Reading the interface of a minibinder for a DUF4440 protein

The target is a DUF4440 domain-containing protein from Aquimarina, possibly just one domain of it: MNAVDTIKELDHNWVQNYFNTDQKAFASYLHDDFTYTSNDYVFQKKEYLKHVALGKISVSAFDEEDIEITDFGYTALCKARVKNNTSKSDSQHKEFTLVWHFSGDEWKAIALYDNE

The starting binder has 75 residues: SSEERMRELRRILERILDEAEPRLDERLAAEGLSSDERELAYIEAAARAYEELKALGPGATEEDIREIVRRLAAQ

Predicted complex (target, then binder):
Amino acid sequence: MNAVDTIKELDHNWVQNYFNTDQKAFASYLHDDFTYTSNDYVFQKKEYLKHVALGKISVSAFDEEDIEITDFGYTALCKARVKNNTSKSDSQHKEFTLVWHFSGDEWKAIALYDNE
Amino acid sequence: SSEERMRELRRILERILDEAEPRLDERLAAEGLSSDERELAYIEAAARAYEELKALGPGATEEDIREIVRRLAAQ
Repeated sequence: MNAVDTIKELDHNWVQNYFNTDQKAFASYLHDDFTYTSNDYVFQKKEYLKHVALGKISVSAFDEEDIEITDFGYTALCKARVKNNTSKSDSQHKEFTLVWHFSGDEWKAIALYDNE
Repeated sequence: SSEERMRELRRILERILDEAEPRLDERLAAEGLSSDERELAYIEAAARAYEELKALGPGATEEDIREIVRRLAAQ
């Protein structure tokens, strides 16, 4: 399985752990030095996990067709974009970039940039 | 609104979890859990408490939340 297919599977499973409220499994995908960045927050791993647990930060599932993965060898970028509407006004969309790092043994998510 | 009430209830839950954290942390430390293990356990308890609060809905009371947290913190 190539890195692109591997990252798609990891992203899917990571998101499923969130929806199943399995916080231990959800956290296990994150690198110890994981950081979360949005317009409102910059968090290290533990604070990100607390905000997710209390519903202050949500995790979104994306269709595979809306996901672009770029593999740099030991780093891969998983980019996703949600377009929100059919109105005449500018579309509000949510996008994120999830950065995966390969240690030689496994991939861990090391950064999430959540552009809302 | 129901949405505004749920946000208020979440804030109440956060306060009650903060109140319970020192005793839970002390118990888990006595059980031999590391600092990281104790923090993850607290996060997991918080997540389960929020799921139970959502299941109760906007009619939930502060007493309901205290009972949820007391039970989960005792596990």

The site spans a helical stretch of the target around Q23 and K24, another from K45 to L54, and the following loop residues G55 and K56. From the binder's first helix, R10 hydrogen bonds to the backbone of target L54 and G55, while E14 touches target L54 and forms a salt bridge with K56. On its second helix, D36 pairs with target K46, and E39 with K46 and K50. Binder I43 rests on target L49 and K50, A47 on Q23 and A53, Y50 on L54 and G55, and E51 on T21.

All structures and binding changes here come from computer prediction, not from experiments. Each variant edits the best binder so far, called the reference, and is compared with it.

What does R11E do in the first helix? It is predicted to be advantageous and becomes the reference. Neither side chain contacts the target steadily, while binder R10 loses its hydrogen bond to target L54 and binder E51 leaves T21. These contacts do not explain the gain, though trading a positive charge for a negative one may suit a lysine-rich site.

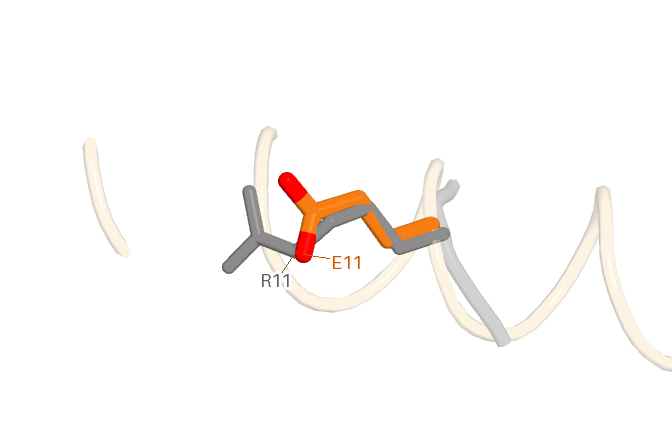
R11E, with no target residue near enough to draw; close-ups show the old side chain in gray, the new in orange and target residues in blue. In every panel, a dashed line is a polar contact in that particular model; the text goes by what most predictions agree on, which may be fewer bonds.

How does E44H+R48N fare in the second helix? The pair is expected to reduce affinity sharply and is dropped. Binder E44 lies against target Q23, whereas R48 has no regular partner. The variant cannot be placed reliably on the target, so losing the Q23 contact is only a possible cause.

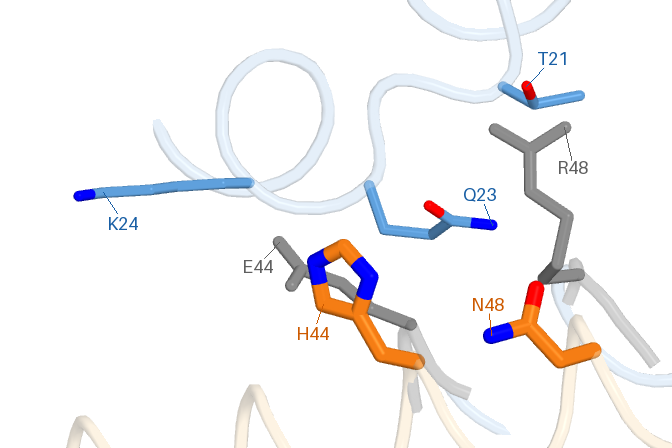
E44H+R48N near target T21, Q23 and K24.

What follows from I43Y, on the same helix? It is predicted to be severely damaging, and I43 stays. Isoleucine sits against target L49 and K50, whose hydrocarbon portions suit a compact, nonpolar neighbor. With tyrosine, no dependable binding arrangement emerges, suggesting that its large ring and hydroxyl do not fit there.

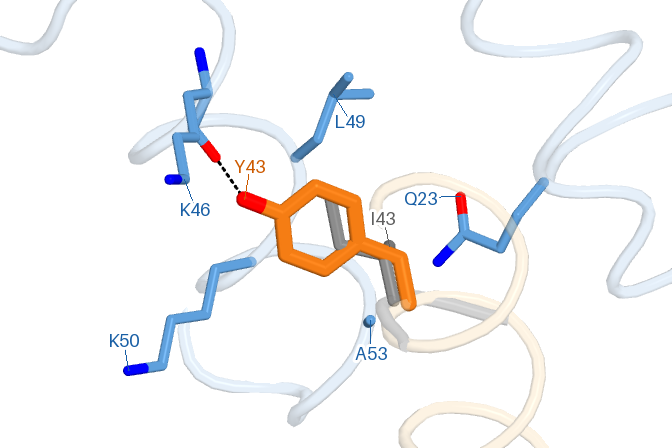
I43Y beside target Q23, K46, L49, K50 and A53.

What happens with E44G+Y50F? The pair is predicted to be tolerated, with no gain, so the reference stands. Glycine only grazes target Q23, and binder L40 loses contact with target K24. Phenylalanine covers target L54 and G55 as tyrosine does. The hydroxyl therefore looks dispensable, although opposing effects of the two edits could cancel.

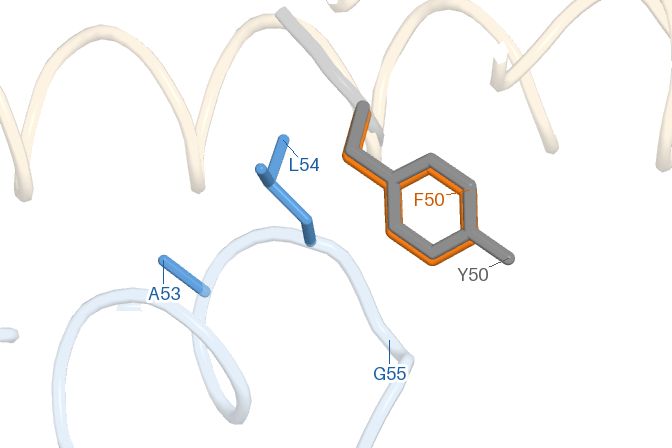
Y50F beside target A53, L54 and G55.

And D36E+E44Q? This variant is expected to enhance affinity, and both edits carry forward. Binder D36 has no steady partner in the reference, and the longer E36 approaches target D32, a like charge that would hardly attract it. Q44 keeps the contact with target Q23 while replacing an acid with a neutral amide. That could suit a glutamine neighbor, but neither edit can be credited separately.

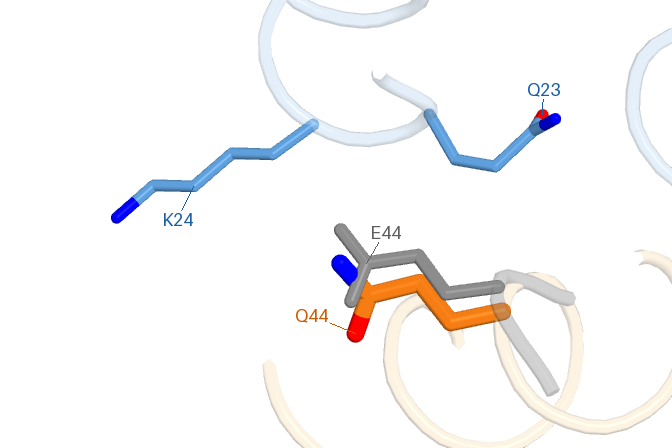
E44Q next to target Q23 and K24.

Back on the first helix, what comes of L13K+E21D? It is predicted to destabilize the complex greatly and is discarded. In the reference, binder L13 meets target L54 and E21 just brushes target K46. The variant has no reliable placement. Putting a charge into a leucine-to-leucine contact is a plausible cause, though the shorter acid may contribute.

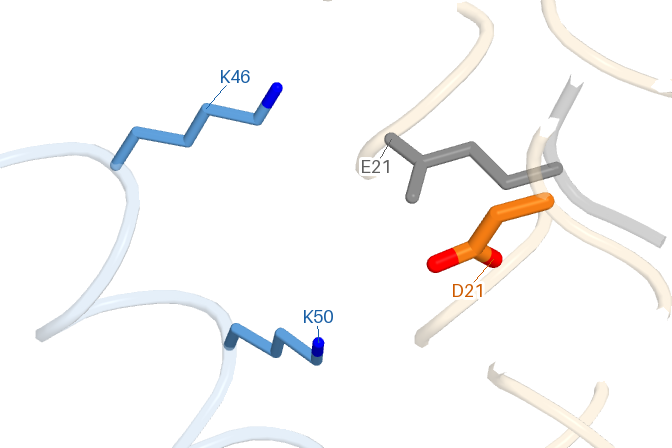
E21D laid onto the reference pose, near target K46 and K50.

What is the effect of L40A+A47E? It is expected to hurt badly and is not kept. Alanine gives up the contact that binder L40 makes with target K24. Glutamate at 47 still touches target A53 but exchanges Q23 for T21, and binder Q44 also leaves Q23. Both edits thus loosen the hold on the Q23 and K24 region, which may explain the decline.

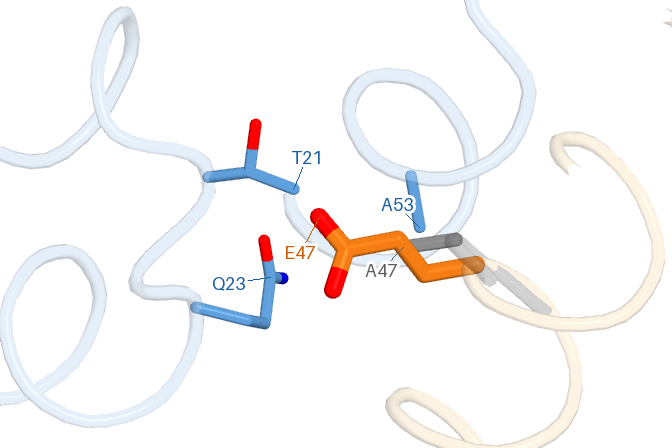
A47E among target T21, Q23 and A53.

How does A47M do by itself? It is predicted to be damaging, so alanine remains. Methionine retains target Q23 and A53 and reaches Y18 and T21 as well. More contact need not mean a better fit: a small side chain here probably lets the binder's helix settle close to the target.

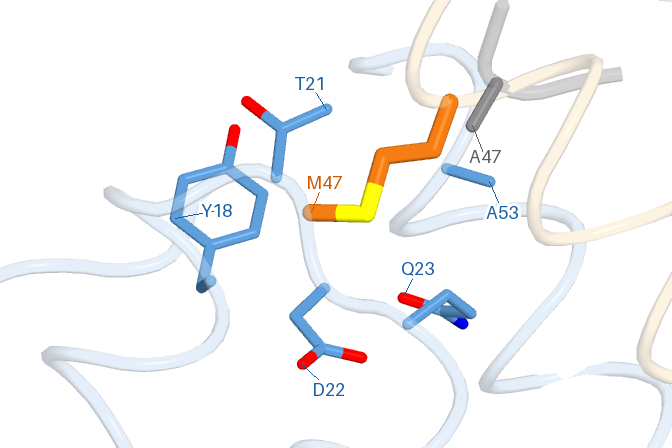
A47M with target Y18, T21, D22, Q23 and A53.

What about L17V+Y42W, one edit on each helix? Predicted affinity is essentially unchanged, and neither is adopted. Valine, like leucine, only skims target L54. Tryptophan leans on target K50, which tyrosine hardly reaches. Binder E11 and E14 gain salt bridges to target K56 and K50, respectively, but R10 trades its hydrogen bond to G55 for simple contact and leaves K56. The gains and losses may offset each other.

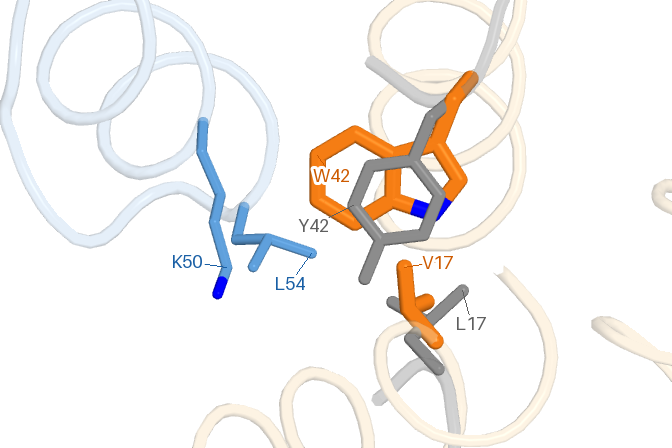
L17V+Y42W near target K50 and L54.

Where does L13F+A47Q lead? It is expected to reduce affinity substantially, and the reference holds. Phenylalanine keeps the contact with target L54, and glutamine retains A53 and hydrogen bonds to target Q23. However, binder E14 comes off target L54, Q44 comes off Q23, and E36 moves away from D32. The larger side chains may displace their neighbors, a cost that the new hydrogen bond apparently cannot repay.

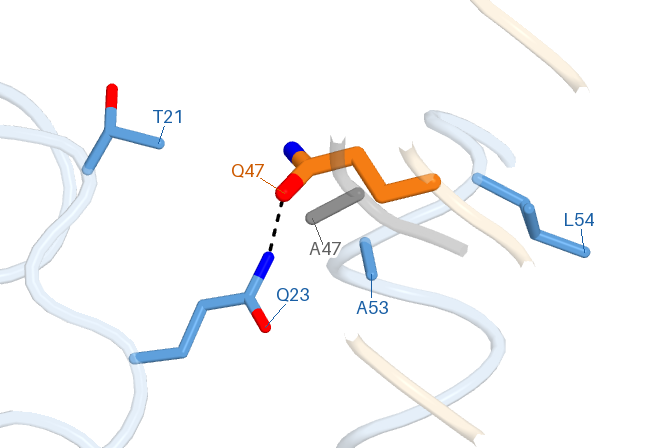
A47Q with target T21, Q23, A53 and L54.

What does E14M+E39R bring? It is predicted to be highly damaging and is set aside. Binder E14 touches target L54 and forms a salt bridge with K56, while E39 lies against target K46. No trustworthy arrangement is found for the variant. Methionine cannot form that bridge, and arginine would put a positive charge beside a lysine, so either edit could be responsible.

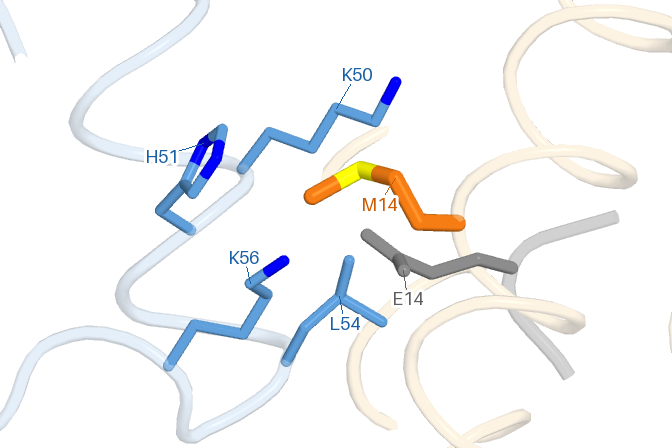
E14M near target K50, H51, L54 and K56.

How does the second helix respond to E39Y+A46E? The pair is expected to hurt greatly and is dropped. Binder E39 contacts target K46, and the small A46 lies at the fringe of target A53 and L54. The variant's placement is uncertain. A rigid ring at 39 might fit poorly, or an acid at 46 might crowd a nonpolar patch.

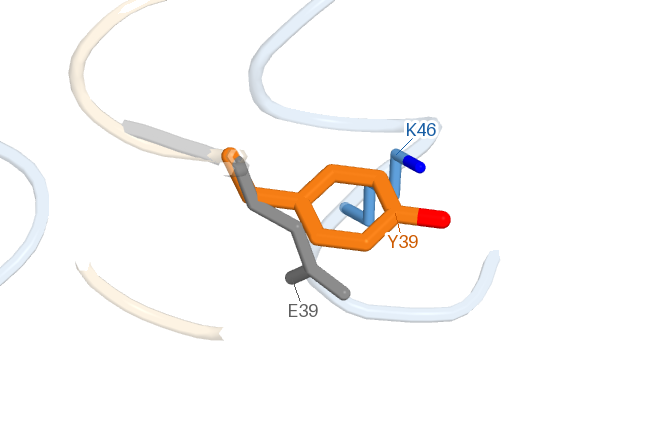
E39Y laid onto the reference pose, beside target K46.

What does E14R do alone? It is predicted to destabilize the complex severely, so E14 stays. Glutamate's contacts with target L54 and K56 give way to no dependable arrangement. Arginine would turn attraction to K56 into repulsion. Together with the methionine variant, this suggests that the negative charge matters.

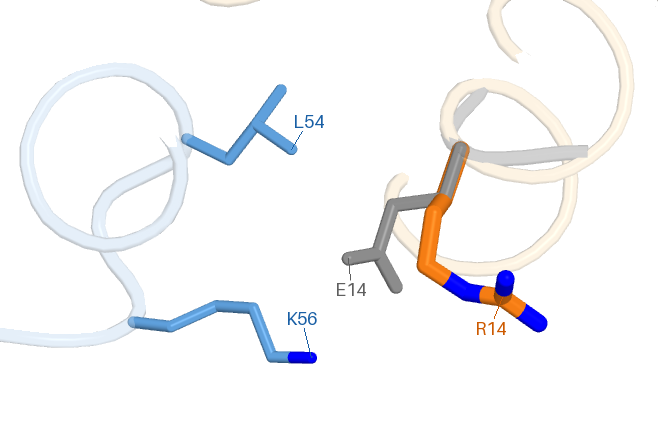
E14R laid onto the reference pose, near target L54 and K56.

What about L40E? It is expected to reduce affinity and is not retained. Leucine rests against target K24, whereas glutamate scarcely touches it, despite their opposite charges. Lysine has a hydrocarbon stem as well as a charged tip, and this position seems to use the stem, consistent with the contact lost in the alanine variant.

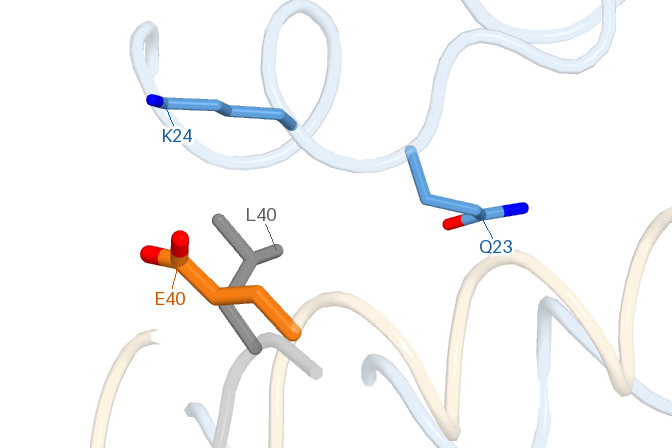
L40E next to target Q23 and K24.

How does D18E+Y50E compare? It is predicted to be tolerated without benefit, leaving the reference in place. Neither acid at 18 has a steady partner, and E50 touches target L54 and G55 just as tyrosine does. Binder E11 gains a salt bridge to target K56, R10 leaves K56 and touches G55 without its hydrogen bond, and E36 moves away from D32. Binder position 50 appears not to need a ring.

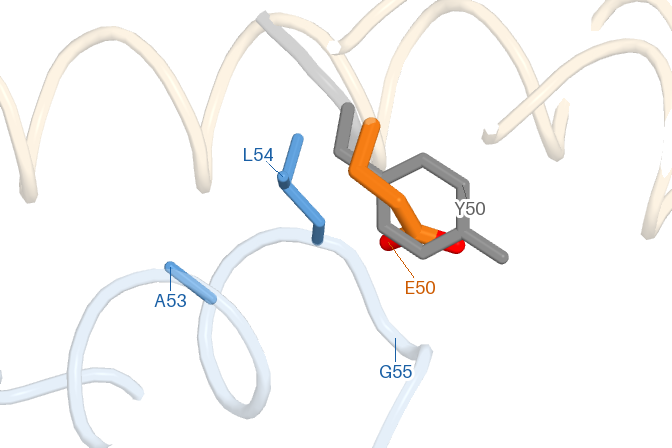
Y50E beside target A53, L54 and G55.

What results from Q44H? It is predicted to be strongly damaging, and glutamine stays. Histidine keeps only a glancing contact with target Q23. Yet the glycine variant also weakens that contact and is tolerated, so an awkward fit of the ring is a likelier explanation than lost contact alone. Histidine may likewise account for the result of E44H+R48N.

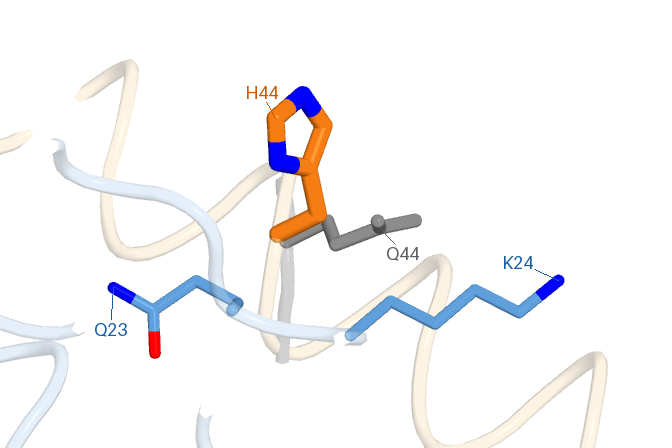
Q44H near target Q23 and K24.

What happens with Y42F+K54L? The pair is expected to help and becomes the reference. Phenylalanine settles against target K50, which tyrosine only grazes, while binder position 54 makes no steady contact before or after. Binder E11 and E14 gain salt bridges to target K56 and K50, respectively; E14 also nears the like-charged target E47, and E36 leaves D32. The tryptophan variant gains the same bridges without improving, so they are not a full explanation. Keeping R10's hydrogen bond may matter, as may an indirect effect of K54L.

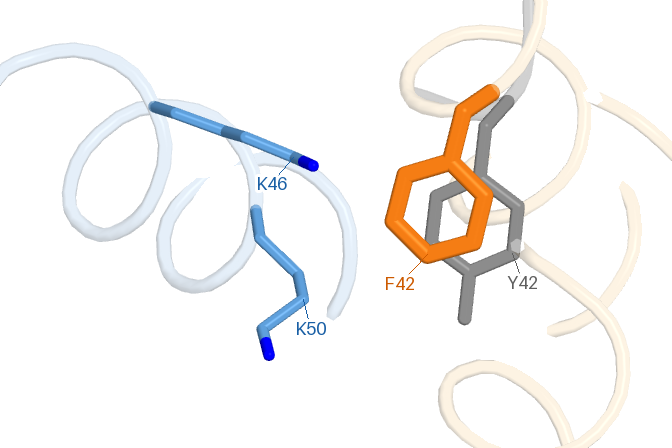
Y42F beside target K46 and K50.

And what does E39M+L40V do? It is predicted to stabilize the complex, and both edits are kept. Where glutamate touches only target K46, methionine spreads across K45, K46 and L49. Valine gives up target Q23 but holds K24. Binder L17 and E21 gain contact with target L54 and K46, respectively, although A47 leaves A53, Y50 leaves G55, and E36 again nears D32. A flexible, uncharged chain may suit the lysine stems and leucine better than arginine or tyrosine would, but the credit belongs to the pair.

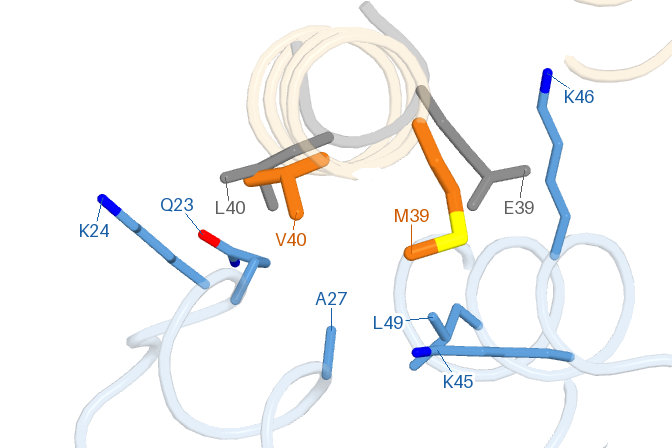
E39M+L40V among target Q23, K24, A27, K45, K46 and L49.

This variant, R11E+D36E+E39M+L40V+Y42F+E44Q+K54L relative to the start, is the best overall. It is predicted to bind far better than the starting binder, with a confidently modelled interface: SSEERMRELREILERILDEAEPRLDERLAAEGLSSEERMVAFIQAAARAYEELLALGPGATEEDIREIVRRLAAQ

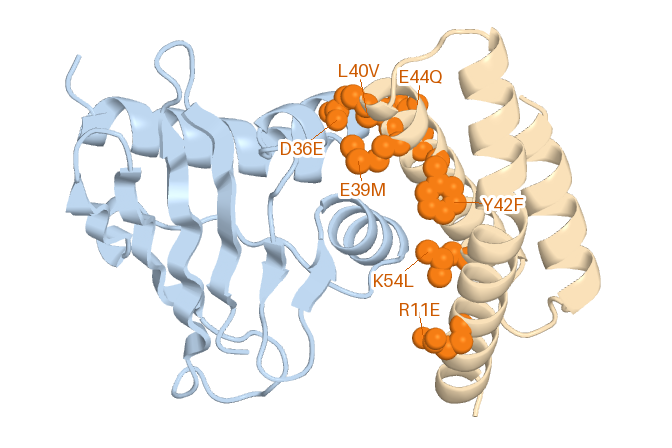
The whole final complex, with the target pale blue, the binder pale orange and side chains that differ from the start as orange spheres.

For this target, the predictions favor nonpolar side chains against its leucines and lysine stems, with acids near the lysine tips. On the binder's second helix, M39, F42 and I43 together cover target K45, K46, L49 and K50, while V40 meets K24. Glutamine at 44 and a small alanine at 47 suit target Q23. On the first helix, L13 and L17 rest on target L54, and R10 hydrogen bonds to the G55 backbone. Binder E14 is the best-supported acid, pairing with target K50 and K56. Further salt bridges join binder E11 to K56, D18 to K50, E21 to K46 and E36 to K45. Binder position 50 appears permissive.

The predictions most clearly disfavor arginine at binder position 14, glutamate at 40, tyrosine at 43, histidine at 44 and larger residues at 47. Lysine or phenylalanine at 13, arginine or tyrosine at 39, and glutamate at 46 also warrant caution, though each is tested only alongside another edit.